Mutating a nanobody against a WGR domain-containing protein

The target is a WGR domain-containing protein, or possibly one domain of it, and the binder is a 124-residue nanobody (VHH).

Target sequence: MQLRSDMKAIHQQYTYRPLRWRWAVYHETMYRQGDSYPPKLSTIGTKVCEYQTREEARREVYRLNGWTYREKKV

Starting nanobody: QVQLVESGGGLVQAGDSLTLSCAASGRTSNLSAMGWFRQHPGKEREFVASILLLVGLTYYADSVKGRFTISRDDVKNMVYLQMNSLKPEDTAVYYCAASYLFLKLDDADDYDYWGQGTQVTVSS

Folding the sequences together gives this model.
């Protein structure tokens, strides 16, 4: 996806999202478009990997971001 | 590790205003979002409002939109919920929550830290 000239990257992180019957990890960049208020945001991401469960994907996201992982209860 | 402490709850009458505060302490530098949830008696927690800390973008549940305002003080690591035109239906325990994720802000499962809650009771 091409960047528009008025978009500025403001944040980057790994995330997890459902993907059919699995859970995918993405490397995402968040952009702010222009200087409007309220801010307009968009996200561009690249899939990194997939896992069978949300918790597996969440653990990997936390590892990749360098965050302390705490297991969620089902 | 992050600790969240809510304050400002209480008993008020319908139509009154009330401000809740949430103090965040500990390793707060990586937090991307903070929000408020509430739990009515016998119900699951429901989303109220959230804010993306980096950009100040706010989101509200339809039931509170136009009446409640979430705001932040980045220097003090504080988040506030200004509640106006309170209704008996707003009676609940209000919880502050914080997340590392710069994502969906209305799902309790995406929040990493939670406060102990503060009771708000709105009498008719």
């Amino acid at each position: 996806m091409q960047l528009r000239s008025d978009m500025k990257a403001i944040h980057q992180q790994y995330t997890y999202r459902p993907l059919r019957w699995r859970w995918a990890v993405y490397h995402e960049t968040m952009y702010r478009q222009g200087d409007s208020y309220p801010p307009k945001l968009s996200t561009i991401g690249t899939k990194v990997c997939e896992y069978q469960t949300r918790e597996e994907a969440r653990r990997e996201v936390y590892r990749l971001n360098g965050w302390t992982y705490r297991e969620k209860k089902v | 590790q992050v600790q969240l402490v809510e304050s400002g709850g209480g008993l008020v009458q319908a139509g009154d205003s009330l401000t809740l505060s949430c103090a965040a302490s500990g390793r707060t530098s990586n937090l991307s979002a903070m929000g408020w949830f509430r739990q009515h008696p016998g119900k699951e927690r429901e989303f109220v409002a959230s804010i993306l800390l980096l950009v100040g973008l706010t989101y509200y549940a339809d039931s509170v939109k136009g009446r409640f305002t979430i705001s932040r003080d980045d220097v003090k690591n504080m988040v506030y919920l200004q509640m106006n035109s309170l209704k008996p239906e707003d009676t609940a325990v209000y919880y502050c929550a914080a997340s590392y994720l710069f994502l969906k802000l209305d799902d309790a499962d995406d929040y990493d830290y939670w406060g102990q809650g503060t009771q708000v009771t709105v009498s008719s």

The site on the target spans strand residues (I10, H11, Q13 to Y16, M30, L41), helix residues (R54, R58, V61, Y62) and loop residues (P38, P39, W67, T68, R70, K72). The nanobody approaches it with its CDR2 and CDR3 loops. Numbering runs sequentially along each chain and follows no antibody scheme.

All structures and binding outcomes here are computed, not measured. Every mutation is in the nanobody, and each mutant is made from and compared with the parent sequence, meaning the best design so far.

1. In CDR2, L57 rests against the target's L41. How would you describe the impact of L57->I on binding? Prediction: Negligible, most likely. Isoleucine keeps the L41 contact and also reaches the target's P39. The two equally sized hydrophobic side chains seem interchangeable here, and the parent sequence stays.

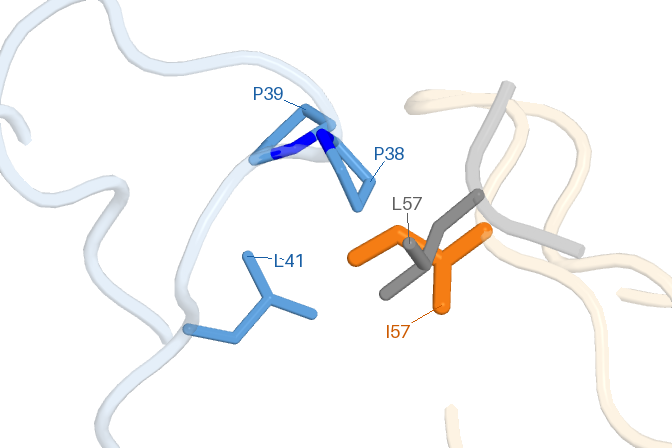
L57->I near the target's P38, P39 and L41, with the old side chain gray, the new one orange and target residues blue. Each close-up shows one of several predicted models, with close polar atoms joined by dashes; the discussion ignores those that don't recur across predictions.

2. In CDR3, F102 nestles among the target's H11, M30 and L41, and its backbone hydrogen-bonds to Q13. Does the F102->N mutant gain or lose affinity? Prediction: It loses a great deal. No reliable bound arrangement emerges. A small polar amide is probably a poor substitute for a ring covering this largely nonpolar patch.

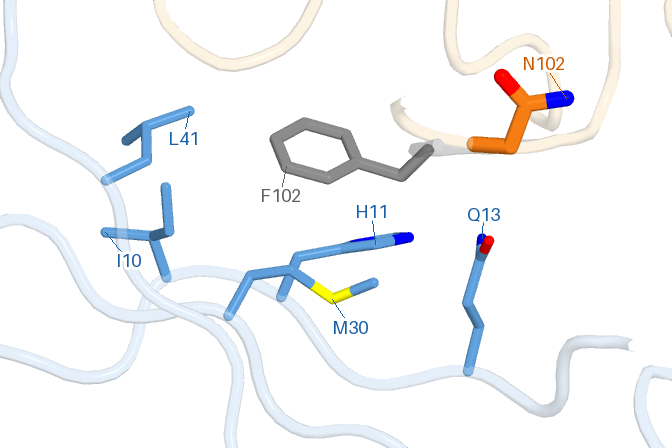
F102->N laid onto the parent's pose, beside the target's H11, Q13, M30 and L41.

3. L103 in CDR3 only grazes the target's R17. How would L103->I change engagement with the target? Prediction: It leaves engagement about the same. Isoleucine brushes the target's T15 and R17, and such light contact probably makes the side chain's branching unimportant.

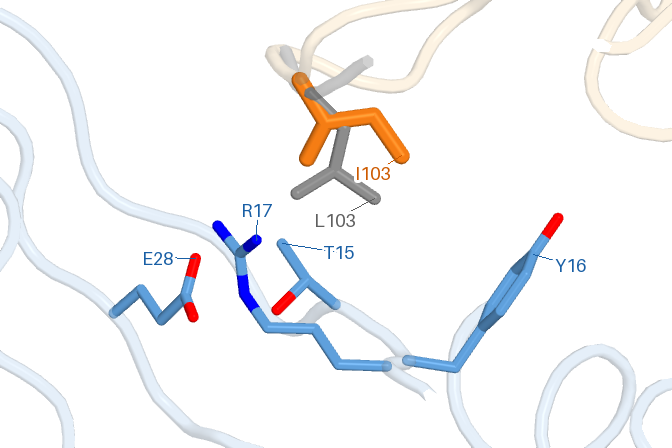
L103->I near the target's T15 and R17.

4. D109 in CDR3 has backbone hydrogen bonds with the target's R54 and K72. Following D109->L, how does the nanobody compare with the parent sequence? Prediction: It binds better. Leucine keeps the K72 bond and lies against R54 instead of bonding to it, while the nanobody's D112 loses its backbone bond to the target's R70. Arginine has a hydrocarbon stem, and covering it may be worth more than the lost bonds. This mutant becomes the parent sequence.

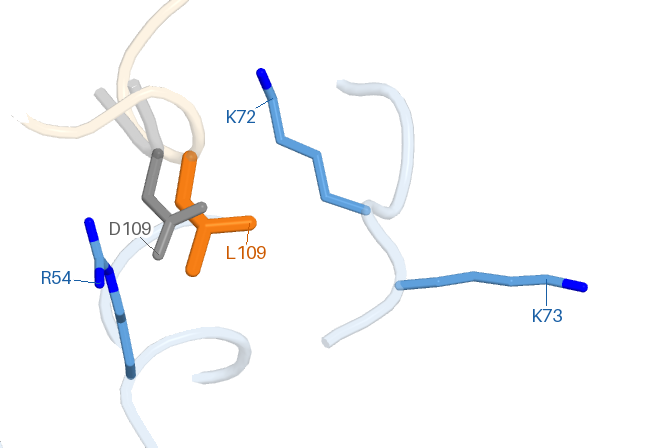
D109->L beside the target's R54, K72 and K73.

5. F102 sits against the target's H11, M30 and L41, Y111 makes a backbone hydrogen bond to K72, and D112 forms a salt bridge with R58 and a hydrogen bond with Y62. What is the combined impact of F102->G, Y111->L and D112->E? Prediction: Strongly negative, most likely. The complex cannot be modelled with confidence. Losing the F102 ring is a plausible cause, given mutant 2, but the three mutations cannot be separated.

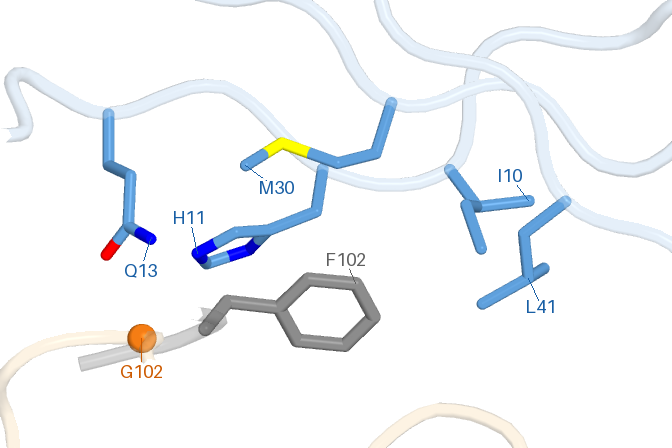
F102->G laid onto the parent's pose, near the target's H11, Q13, M30 and L41.

6. Y111 holds the target's K72 through a backbone hydrogen bond. Tell me whether Y111->V alone gains or loses affinity. Prediction: It loses heavily, and no dependable pose is found. Valine could in principle make the same backbone bond, so the contacts do not explain this result.

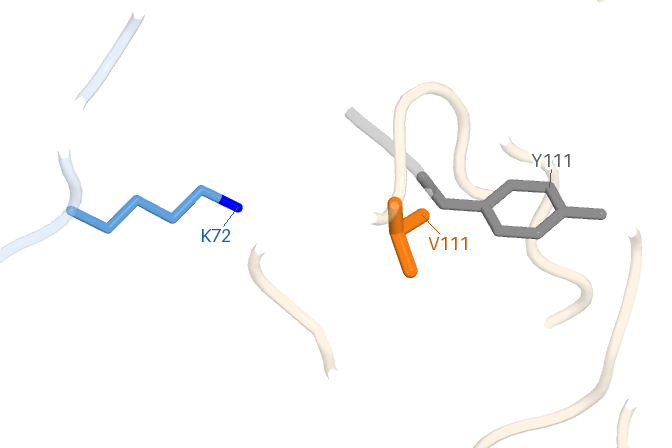
Y111->V beside the target's K72.

7. A108 skims the target's K72, L109 lies against R54, and both L109 and Y111 have backbone bonds to K72. How would A108->E, L109->E and Y111->V together change engagement? Prediction: They leave it about unchanged. E108 has no lasting contact, E109 still lies against R54, V111 just brushes R58, and the K72 bonds are gone. Extra negative charge near this basic surface may compensate. Evidently V111 can be tolerated in some company, but the parent sequence stays.

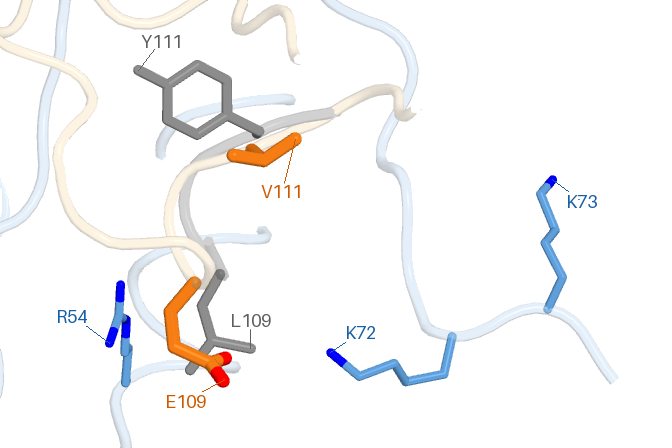
L109->E and Y111->V near the target's R54, K72 and K73.

8. D110 in CDR3 hydrogen-bonds to the target's Y16 and forms a salt bridge with R54. After D110->Q, how does binding compare with the parent's? Prediction: It is worse. Glutamine bonds to the Y16 backbone but has no charge to pair with R54, which is the likely cost. The nanobody gains contacts with the target's Q13, T15 and M30, but F102 leaves L41, L109 loses its K72 bond, and D112 no longer presses against Y62.

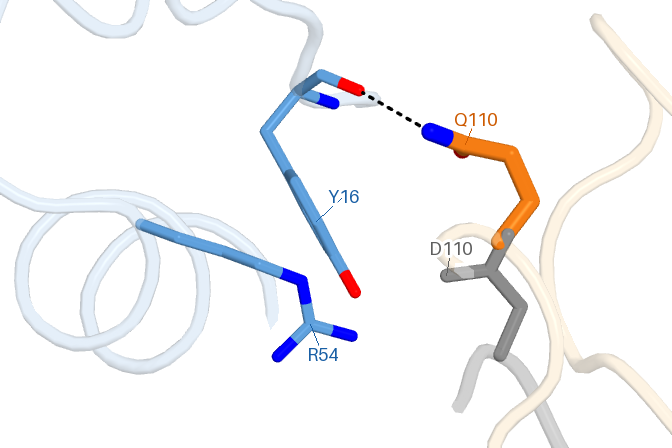
D110->Q with the target's Y16 and R54.

9. L54 in CDR2 leans on the target's H11. What impact does L54->I have on binding? Prediction: Negligible, most likely. Isoleucine meets H11 too, so as at position 57, either hydrophobic shape appears to serve.

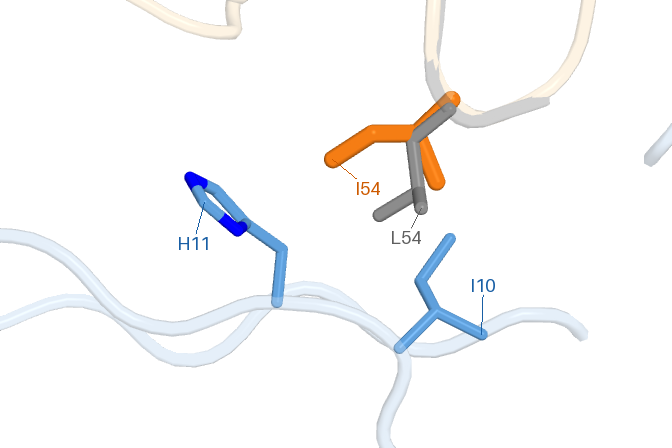
L54->I next to the target's I10 and H11.

10. A33 in CDR1 has no sustained contact with the target. Does A33->T gain or lose affinity? Prediction: It gains affinity. Threonine makes no sustained contact either, and the nanobody's L54 loses touch with the target's H11, so the contacts offer no explanation. An indirect effect on the neighboring loops is possible. T33 joins L109 in the parent sequence.

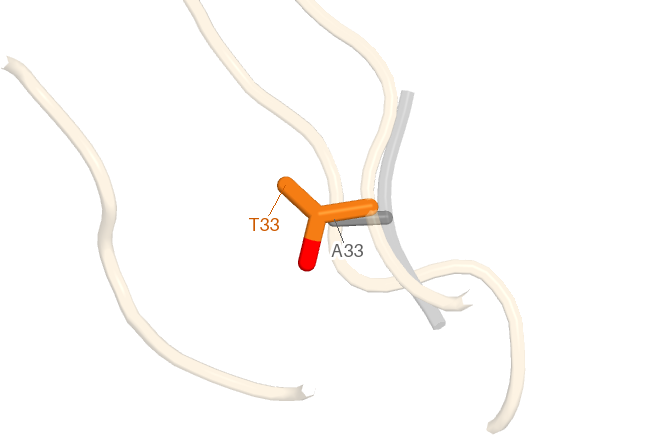
A33->T, with no target residue close enough to be drawn.

11. T58 in CDR2 makes no regular target contact, L103 now rests on the target's T15, and Y111 has its backbone bond to K72. How would T58->P, L103->Q and Y111->V together change engagement? Prediction: They strengthen it. Neither P58 nor Q103 contacts the target steadily, V111 keeps the K72 bond, and the nanobody's D110 stops pressing against the target's Y16. Proline may stiffen CDR2, and glutamine may suit an exposed position, but no single mutation can take the credit. All three enter the parent sequence, including the valine that fared so poorly in mutant 6.

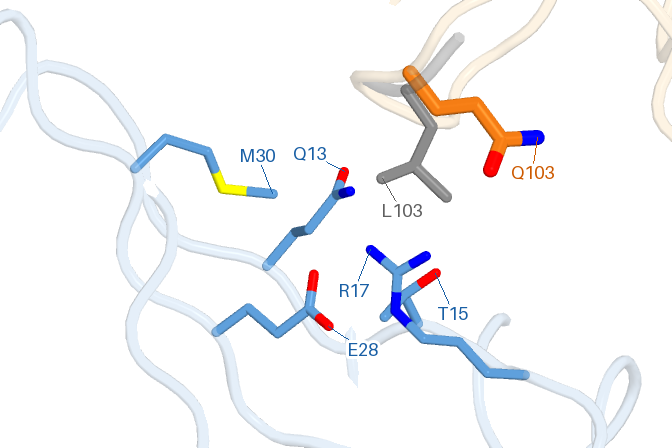
L103->Q near the target's Q13, T15 and R17.

12. Y100 in CDR3 lies against the target's aromatic Y62 and W67. Following Y100->I, how does the nanobody compare with this parent? Prediction: It binds worse. Isoleucine touches W67 only, and the nanobody's D112 also loses its close fit against Y62. New contacts from L101 to the target's Q13 and from D110 to Y16 do not make up for it. A flat aromatic ring probably fits these neighbors better than an aliphatic side chain.

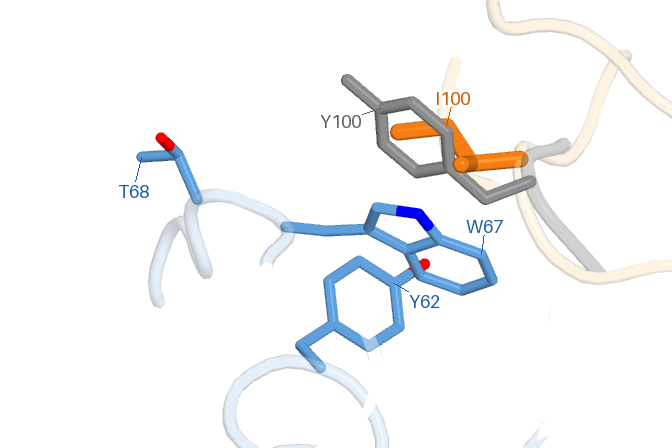
Y100->I beside the target's Y62, W67 and T68.

13. F102 still contacts the target's H11, M30 and L41, with a backbone bond to Q13. How would you describe the impact of F102->P? Prediction: Strongly negative, most likely. Proline merely rests against Q13, and CDR2's added contacts with the target's H11, M30 and P39 do not rescue it. Proline is too compact to replace the phenyl ring and has no backbone NH to donate a hydrogen bond, and both shortcomings may matter.

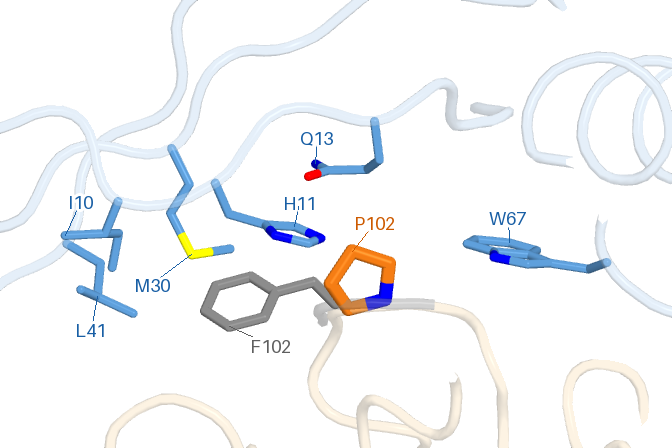
F102->P among the target's H11, Q13, M30 and L41.

14. Y100 touches the target's Y62 and W67. Tell me whether Y100->F gains or loses affinity. Prediction: Neither; affinity is about unchanged. Phenylalanine keeps both contacts, suggesting that the ring does the work and the hydroxyl is dispensable. The parent sequence keeps tyrosine.

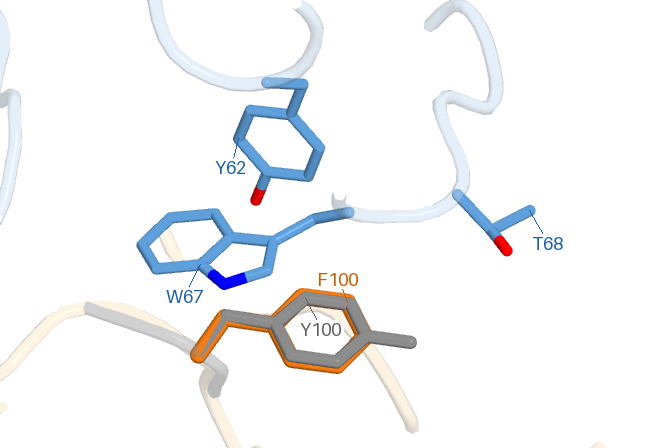
Y100->F beside the target's Y62, W67 and T68.

15. Starting again from Y100 against the target's Y62 and W67, how would Y100->P change engagement? Prediction: It weakens engagement. Proline still touches both residues, and the nanobody's D110 settles against the target's Y16, so the contacts alone do not account for the drop. Proline's small, nonaromatic ring probably covers less surface, and it may also constrain the loop.

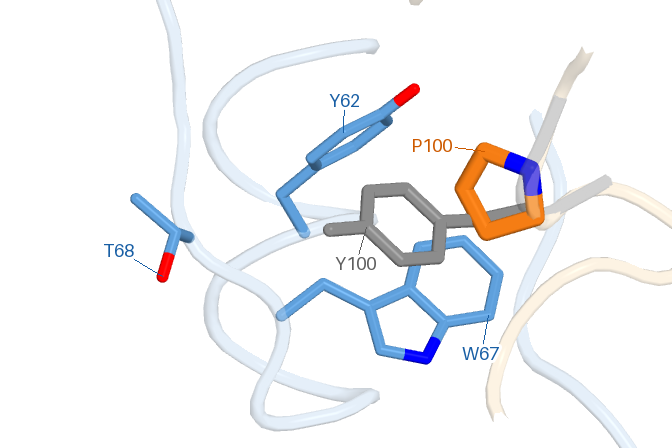
Y100->P beside the target's Y62, W67 and T68.

16. F102 spans the target's H11, M30 and L41 and bonds to Q13. After F102->L, how does binding compare with the parent's? Prediction: It is worse, though the drop is smaller than with asparagine or proline. Leucine keeps H11, M30 and the Q13 backbone bond but misses L41. In CDR2, L57 also leaves L41, while V55 meets P39 and L41, and L54 meets H11. Hydrophobic character seems to go only partway without the reach of the ring.

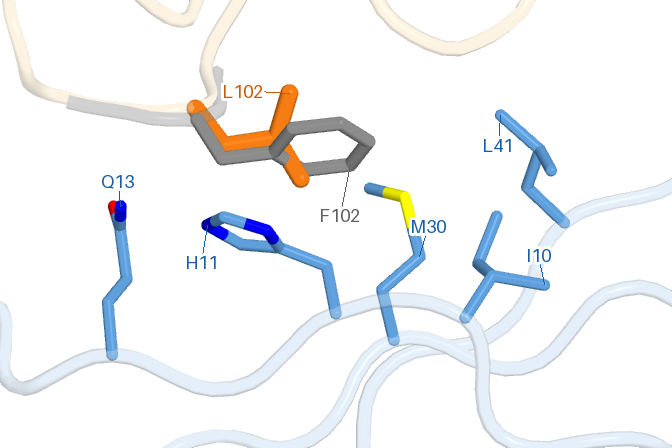
F102->L among the target's H11, Q13, M30 and L41.

17. L101 in CDR3 fits against the target's T15, Y16 and W67. What is the impact of L101->P on binding? Prediction: Negative, most likely. Proline keeps W67 and picks up Y62 but gives up T15 and Y16, although the nanobody's D110 moves against Y16. Leucine's length probably lets it bridge the strand and W67 in a way that proline cannot.

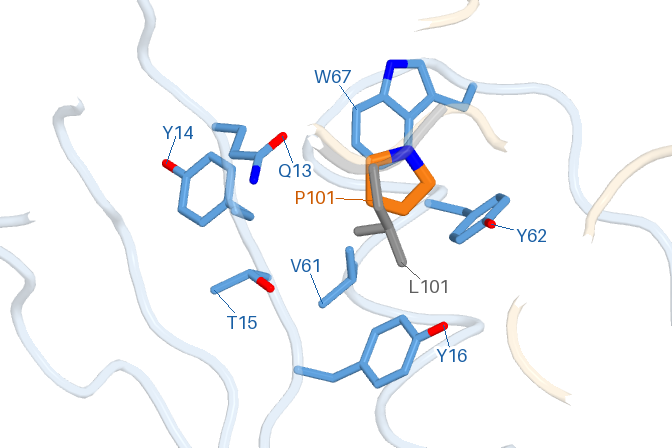
L101->P near the target's T15, Y16, Y62 and W67.

18. N30 in CDR1 sits against the target's W67. Does N30->Y gain or lose affinity? Prediction: It loses a great deal. The nanobody shifts on the target, and tyrosine lands against R17. Y100 and D112 find the target's Y16, and D112 pairs with R54, but L54 loses I10, and both L57 and F102 lose L41. The larger ring may not fit beside W67, pushing the nanobody off the hydrophobic patch.

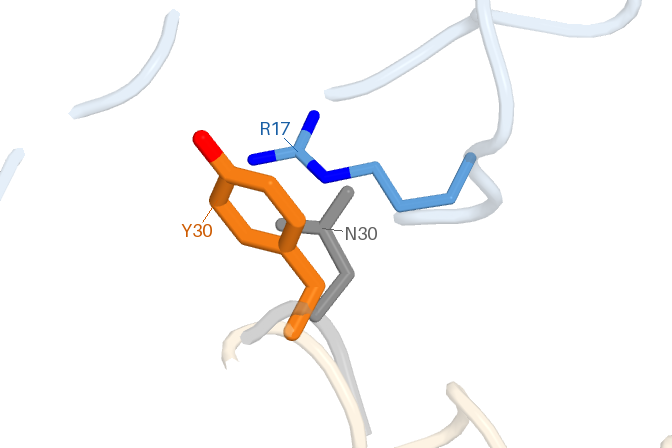
N30->Y near the target's R17, with the parent laid onto the mutant's pose.

19. A108 in CDR3 makes only glancing contact with the target's K72. How would A108->P change engagement? Prediction: It leaves engagement about the same. Proline skims K72 just as lightly, and this peripheral position apparently accepts a stiffer backbone. The parent sequence stays.

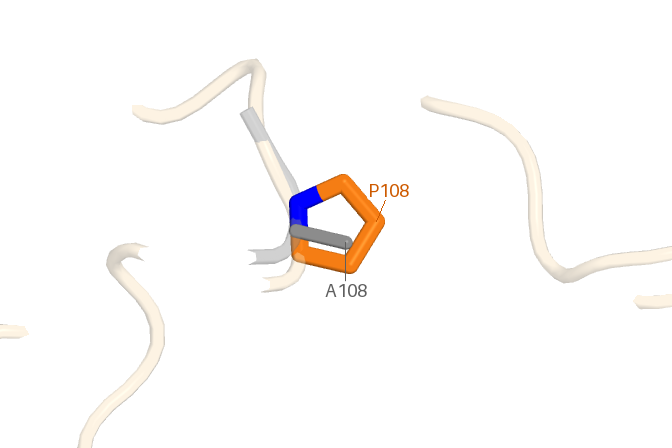
A108->P, with no target residue close enough to be drawn.

The best design overall is mutant 11, which carries A33->T, T58->P, L103->Q, D109->L and Y111->V. It is predicted to bind far better than the starting nanobody, with a confidently modelled interface.

Final sequence: QVQLVESGGGLVQAGDSLTLSCAASGRTSNLSTMGWFRQHPGKEREFVASILLLVGLPYYADSVKGRFTISRDDVKNMVYLQMNSLKPEDTAVYYCAASYLFQKLDDALDVDYWGQGTQVTVSS

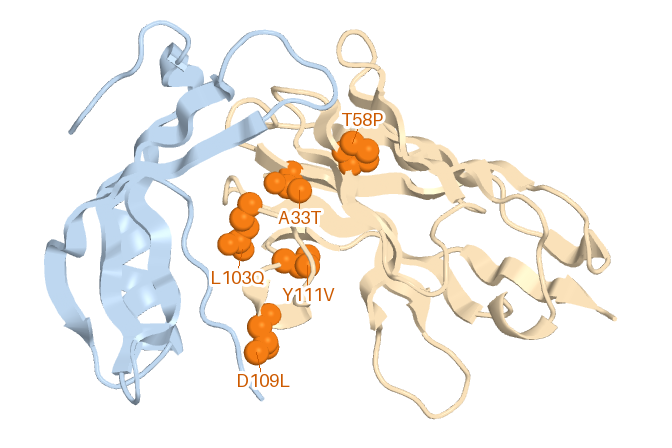
The final complex, with the target pale blue, the nanobody pale orange and side chains that differ from the start as orange spheres.

What does this target want from a binder? The predictions favor a hydrophobic stretch in CDR3. They prefer phenylalanine at 102, covering the target's H11, M30 and L41 with a backbone bond to Q13; leucine at 101, against T15, Y16 and W67; and tyrosine or phenylalanine at 100, against Y62 and W67. In CDR2, leucine or isoleucine serves at 54 and 57, beside the target's I10, H11 and L41.

For the target's basic residues, the predictions favor keeping the nanobody's D110 paired with R54, while leucine does better than aspartate at 109. In the final model, the nanobody's D107 also pairs with R54 and D112 with R58, though neither is tested alone, and V111 holds K72 through its backbone. T33 and the combination of P58, Q103 and V111 are favored for reasons the contacts leave unclear, and V111 appears to depend on the surrounding sequence.

The predictions argue against proline at 100 to 102, giving up the aromatic ring at 100 or 102, neutralizing D110, and putting a bulky tyrosine in place of N30.